# Antibody Fv design against a tetratricopeptide repeat protein

Target, a tetratricopeptide repeat protein: MNFTSFQQSISSSAPPSEASLYLQALWHDAKGDWDKAHVLIQDLPDQNAAWIHAYLHRKEGDNWNADYWYRRAGKKRPQQTLEEEWQSIASALLEEE

Starting Fv, with heavy (HC) and light (LC) chains each numbered sequentially: VH: QVQLQESGPGLVKPSETLSLTCTVSGFSISDYFLHWVRQAPGKGLEWLGVIAPDGATKYNTPFTSRLTISVDTSKNQFSLKLSSVTAADTAVYYCARHEGLGSLHWGQGTLVTVSS VL: EIVLTQSPDFQSVTPKEKVTITCRASQSARSRVHWYQQKPDQSPKLLIKHATTLESGIPSRFSGSGSGTDFTLTINSLEAEDAATYYCQQSLNAPFTFGQGTKLEIK

Every structure and binding outcome here came from computation, not from experiment.

## HC CDR2, LC CDR1 and nearby loops

The first candidate had valine in place of HC Asp54, which lay against target Tyr68 and formed a salt bridge with target Arg71. The swap seemed highly unfavorable to predicted binding and was dropped. No reliable pose emerged, plausibly because valine could not pair with the arginine.

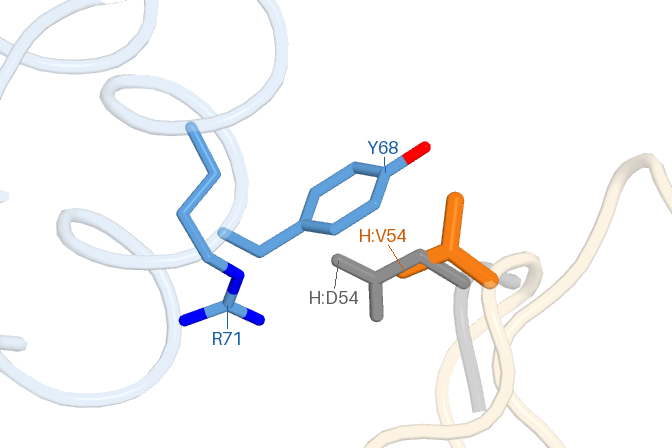
Valine (orange, new) in place of HC Asp54 (gray, old), overlaid on the earlier pose with target Tyr68 and Arg71 (blue). Throughout, dashed lines are the polar contacts of just the one model drawn; the discussion ignores those that don't recur across predictions.

Next came aspartate in place of HC Gly100, which had no stable contact, and glutamine in place of LC Arg32, which salt-bridged target Glu60 and Asp62. Introducing them increased predicted affinity, making this the best design so far. HC Asp100 made a backbone hydrogen bond to target Gln42, though it sat near the like-charged Asp43. LC Gln32 met target Trp34 and hydrogen-bonded to Asp35, while HC Leu101 left target Trp34 and His38. LC Arg30 took over the bridge to target Glu60, which may have cushioned the loss of LC Arg32.

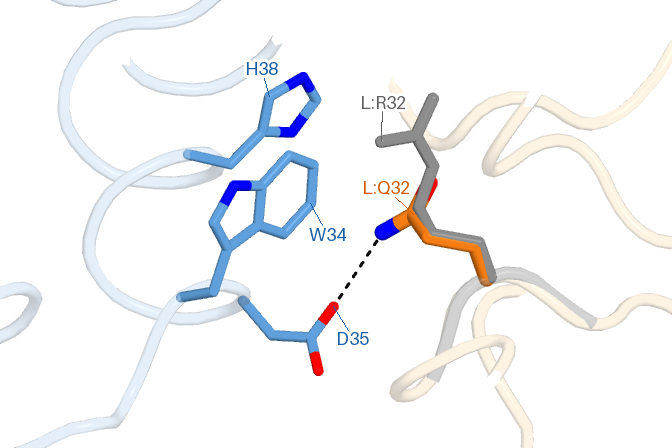
Glutamine in place of LC Arg32, with target Trp34, Asp35 and His38.

One candidate combined asparagine in place of HC Phe33, tyrosine in place of HC Lys58 and histidine in place of LC Ser31. The phenylalanine had touched target Trp64 and Tyr68, the lysine Trp64, and the serine had hydrogen-bonded to target Asp35. Of note, these swaps weakened modelled affinity and were discarded. The pose shifted: HC Asn33 hydrogen-bonded to target Trp64 and Asn65 but left Tyr68, HC Tyr58 stayed on target Trp64, and LC His31 made no lasting contact. The new polar contacts perhaps could not repay the lost packing and serine bonds.

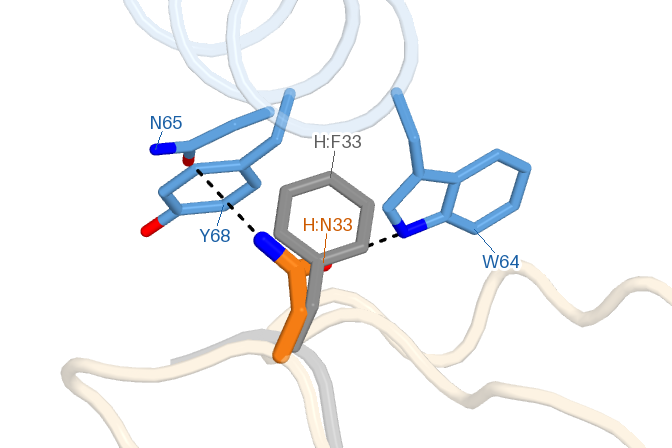
Asparagine in place of HC Phe33, with target Trp64, Asn65 and Tyr68.

Another put valine in place of both HC Ala56 and LC Arg30, and arginine in place of LC Gln32. On the target, the alanine had touched Trp64, the old arginine Trp34 and Glu60, and the glutamine Trp34 and Asp35. What this produced was tighter predicted binding, and all three swaps were kept. HC Val56 reached target Arg71, LC Val30 sat free, and LC Arg32 lay against target Trp34 while bridging Glu60. Adding a little hydrophobic bulk while preserving the charge pair may have helped.

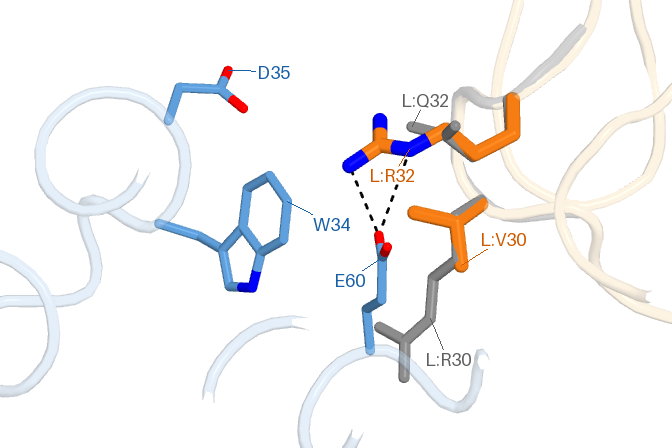
Arginine in place of LC Gln32 and valine in place of LC Arg30, with target Trp34, Asp35 and Glu60.

## Around the target's aromatic side chains

Alanine was tried in place of HC Pro53, which rested on target Tyr68. In the best design so far, it appeared unfavorable to computed binding, so proline stayed. Alanine still touched Tyr68, so the contacts did not explain the drop; proline may have stiffened the loop.

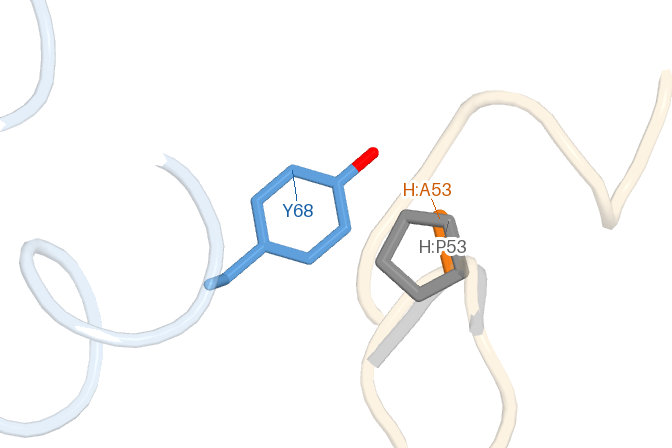
Alanine in place of HC Pro53, with target Tyr68.

Tryptophan in place of HC Phe33, which contacted target Trp64, Asn65 and Tyr68, came with histidine in place of HC Asp100, which grazed target His38 and Gln42. Introducing the pair sharply decreased predicted affinity, and neither was kept. The binder could not be placed with confidence. The larger ring may have crowded the target's aromatics, though the histidine could also have been responsible.

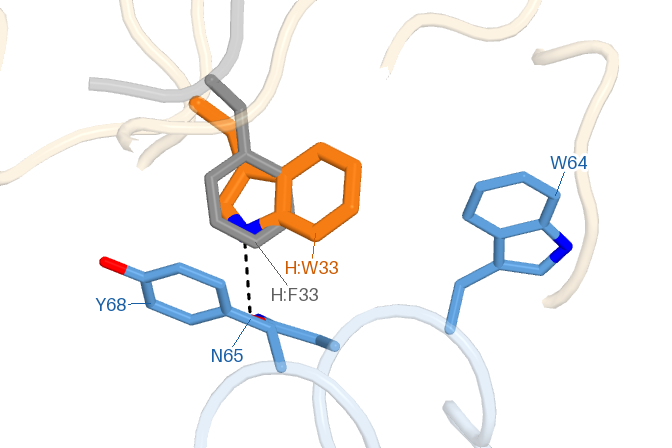
Tryptophan in place of HC Phe33, with target Trp64, Asn65 and Tyr68.

The next candidate had lysine in place of LC Arg32, the partner of target Trp34 and Glu60, and histidine in place of LC Leu92, which brushed target Glu60 and Asp62. These swaps, it was noted, greatly weakened modelled affinity and were dropped. The pose was uncertain. Lysine kept the charge, so arginine's flat guanidinium group may have mattered, or histidine may have fitted poorly.

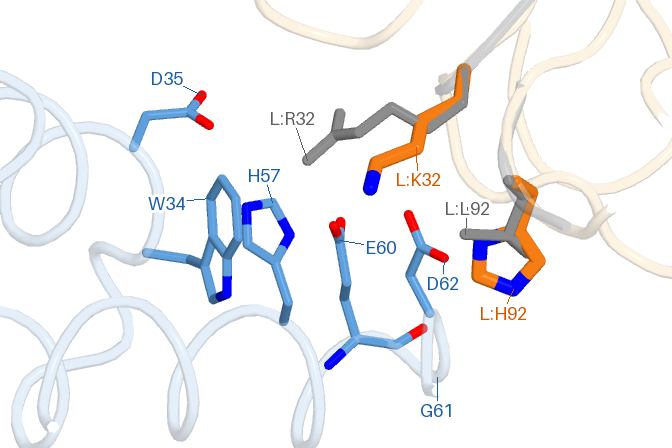
Lysine in place of LC Arg32 and histidine in place of LC Leu92, overlaid near target Trp34, Glu60 and Asp62.

Isoleucine went in place of both HC Val50 and HC Leu101, with glutamate in place of HC Asp54. On the target, the valine had touched Trp64, the leucine Trp34 and His38, and the aspartate Tyr68 and Arg71. What resulted was far weaker predicted binding, and the candidate was set aside. It had no dependable pose. Each swap preserved chemical class, suggesting that shape or length mattered at one or more sites.

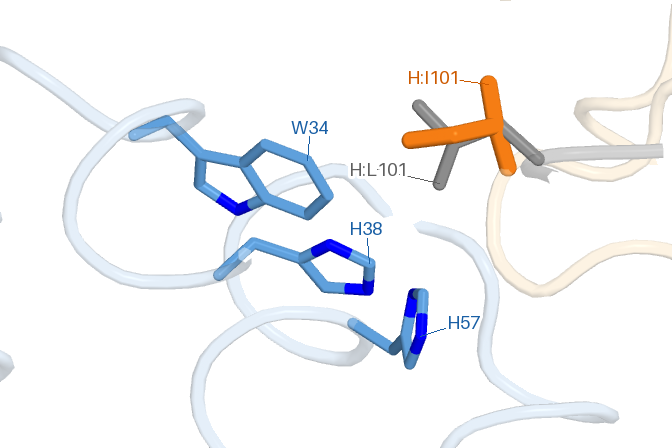
Isoleucine in place of HC Leu101, with target Trp34, His38 and His57.

Glutamate in place of HC Phe33, which lay on target Trp64, Asn65 and Tyr68, was paired with leucine in place of HC Asp100, at the edge of target His38 and Gln42. The pair seemed strongly unfavorable to modelled binding and was rejected. No clear pose formed. A charge against aromatic rings was probably costly, although the leucine's share was unknown.

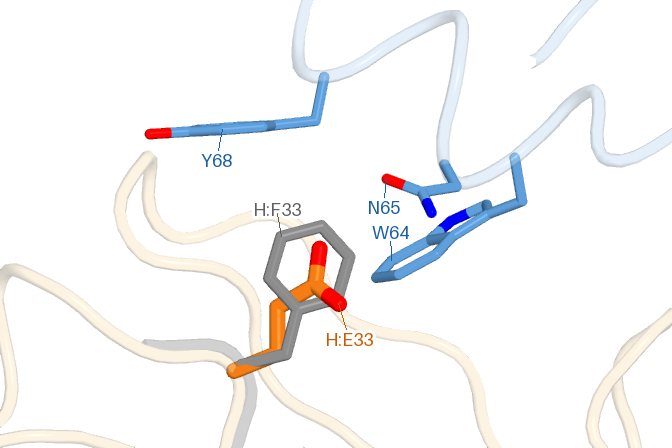
Glutamate in place of HC Phe33, overlaid near target Trp64, Asn65 and Tyr68.

## The target's acidic turn and flanking helices

One candidate carried leucine in place of LC Val33, isoleucine in place of LC Leu92 and threonine in place of LC Asn93. The valine had no regular partner, the old leucine skimmed target Glu60 and Asp62, and the asparagine hydrogen-bonded to the target Gly61 backbone. Introducing these left predicted affinity about unchanged, and they were not adopted. LC Leu33 stayed out of contact, LC Ile92 leaned on target Glu60, and LC Thr93 only grazed target Gly61 and Asp62. Added packing may have balanced the lost bond.

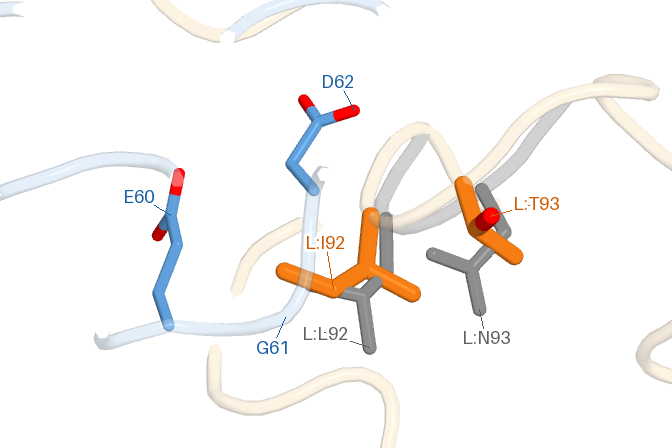
Isoleucine in place of LC Leu92 and threonine in place of LC Asn93, with target Glu60, Gly61 and Asp62.

Then came valine in place of HC Phe33, leucine in place of HC Ala52 and isoleucine in place of HC Pro53. Together the old residues had covered target Trp64, Asn65 and Tyr68. Of note, the set severely weakened computed affinity and was discarded. No trustworthy pose remained, perhaps because redistributing bulk spoiled the fit around the target's rings.

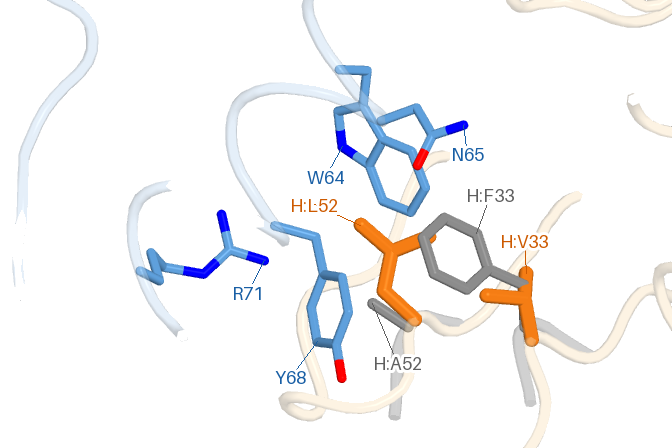
Valine in place of HC Phe33 and leucine in place of HC Ala52, overlaid near target Trp64, Asn65 and Tyr68.

Asparagine in place of HC Asp54 accompanied glycine in place of LC Arg32; the old residues had bridged target Arg71 and Glu60, respectively. What they produced was weaker predicted binding, and neither was retained. The binder docked differently, with HC Asn54 hydrogen-bonding to target Asp43 and LC Gly32 just reaching target Gln47. The charge pairs may have helped set the earlier orientation.

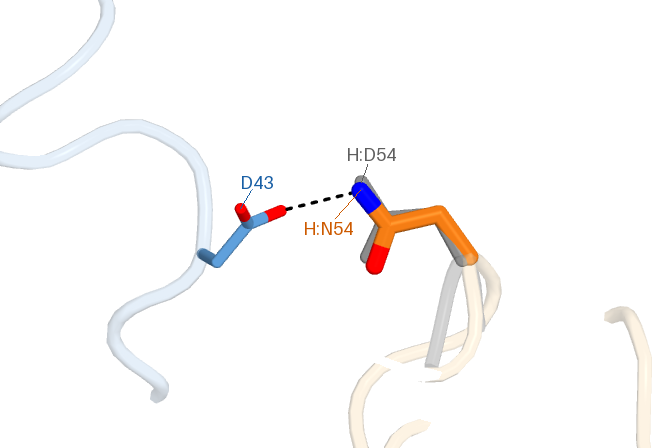
Asparagine in place of HC Asp54, with target Asp43.

Another candidate had glycine in place of HC Leu101, serine in place of LC Arg32 and phenylalanine in place of LC Leu92. The first had touched target Trp34 and His38, the second Trp34 and Glu60, and the third, faintly, Glu60 and Asp62. The combination appeared very unfavorable to modelled binding and was dropped. Its placement was unresolved, possibly because the smaller side chains gave up both packing and a salt bridge.

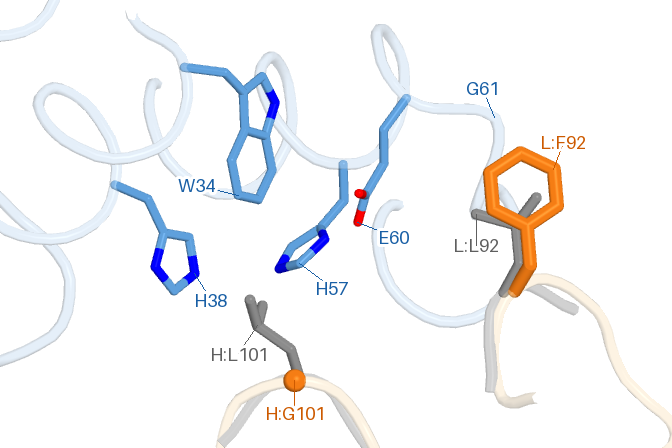
Phenylalanine in place of LC Leu92 and glycine in place of HC Leu101, overlaid near target Trp34, His38 and Glu60.

## The CDR3 loops and their neighbors

Leucine was tried in place of LC Ala94, which had no consistent target contact. Introducing it increased predicted affinity, giving a new best design so far. LC Leu94 reached target Trp64, LC Arg32 added a salt bridge to target Asp62, and LC Leu92 settled against that same aspartate. The longer hydrophobic side chain probably covered indole surface that alanine could not.

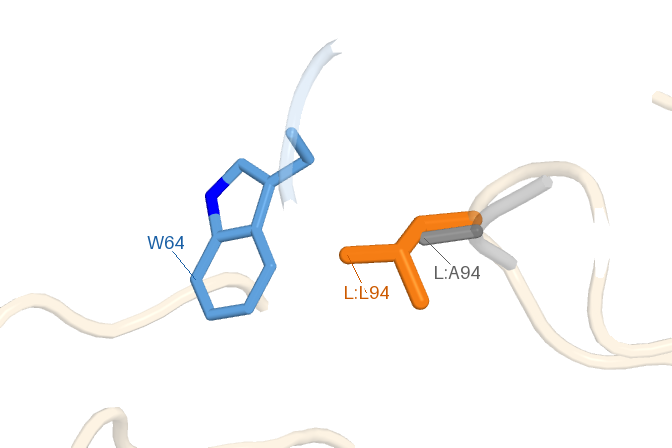
Leucine in place of LC Ala94, with target Trp64.

Serine went in place of both HC His98 and LC Asn93, with alanine in place of HC Ser103. Only the asparagine had held the target, at the Gly61 backbone. These swaps, it was noted, improved computed affinity and were carried forward. None of the new residues kept up a target contact, and HC Phe33 and Leu101 let go of target Asn65 and Trp34, respectively. However, HC Asp100 now hydrogen-bonded to target His38 and His53, suggesting an indirect gain through repositioning of HC CDR3.

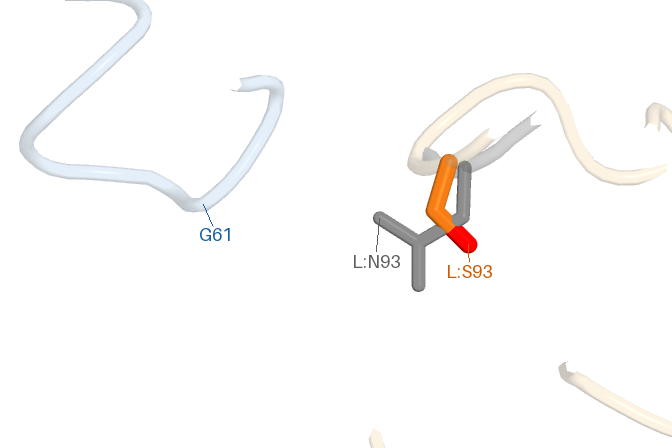
Serine in place of LC Asn93, with target Gly61.

A further candidate had histidine in place of HC Lys58, asparagine in place of LC Arg32 and arginine in place of LC Leu92. The lysine had rested on target Trp64, while the old arginine bridged target Glu60 and Asp62 and the leucine lay against them. What this produced was far weaker predicted binding, and it was rejected. HC His58 still touched target Trp64, LC Asn32 hydrogen-bonded to target Glu60, and LC Arg92 engaged that glutamate's backbone and charge. Neither LC residue held target Asp62, which may have contributed.

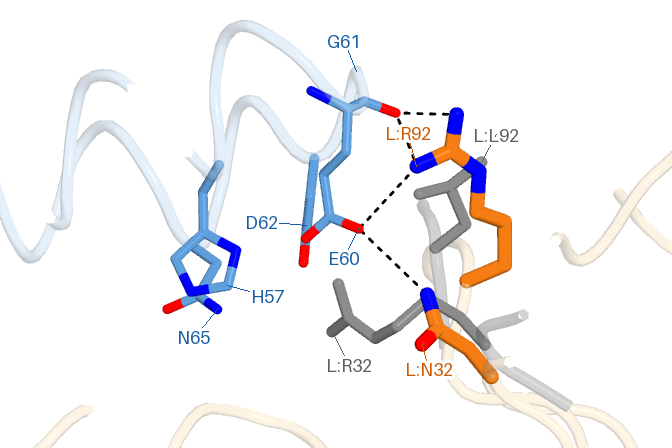
Arginine in place of LC Leu92 and asparagine in place of LC Arg32, with target Glu60, Gly61 and Asp62.

## The whole interface

The overall best was the candidate that added HC Ser98, HC Ala103 and LC Ser93 to the retained HC Val56, HC Asp100, LC Val30 and LC Leu94. It was predicted to bind far better than the start, with a confidently modelled interface.

Its sequence: VH: QVQLQESGPGLVKPSETLSLTCTVSGFSISDYFLHWVRQAPGKGLEWLGVIAPDGVTKYNTPFTSRLTISVDTSKNQFSLKLSSVTAADTAVYYCARSEDLGALHWGQGTLVTVSS VL: EIVLTQSPDFQSVTPKEKVTITCRASQSAVSRVHWYQQKPDQSPKLLIKHATTLESGIPSRFSGSGSGTDFTLTINSLEAEDAATYYCQQSLSLPFTFGQGTKLEIK

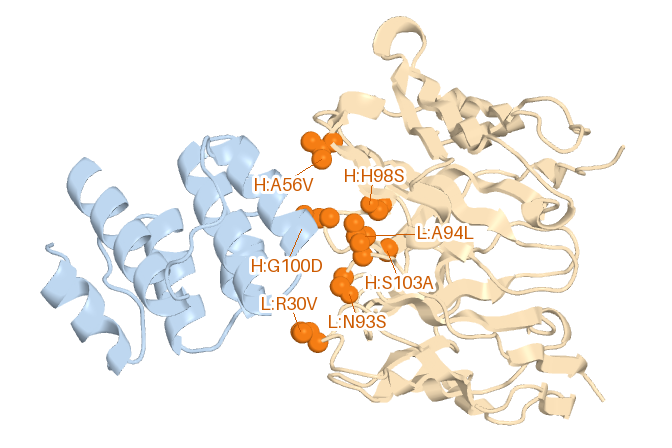
The final complex, with the target pale blue, the binder pale orange and side chains that differ from the start as orange spheres.

The predictions favored close, largely hydrophobic packing around target Trp64 and Tyr68, supplied by HC Phe33, Val50, Ala52, Pro53 and Lys58 and by LC Leu94. They also favored complementary charges: HC Asp54 for target Arg71, with HC Val56 alongside, and LC Arg32 for target Glu60 and Asp62, with LC Leu92 alongside. HC Asp100 offered hydrogen bonds to target His38 and His53, and HC Leu101 covered target His38. Only HC Asp54, HC Pro53 and LC Leu94 were supported by single swaps.

The predictions disfavored every candidate that replaced HC Phe33, Pro53, Asp54 or Leu101, even conservatively, though most carried other swaps too. Removing LC Arg32 was tolerated only in the candidate where LC Arg30 took over pairing with target Glu60.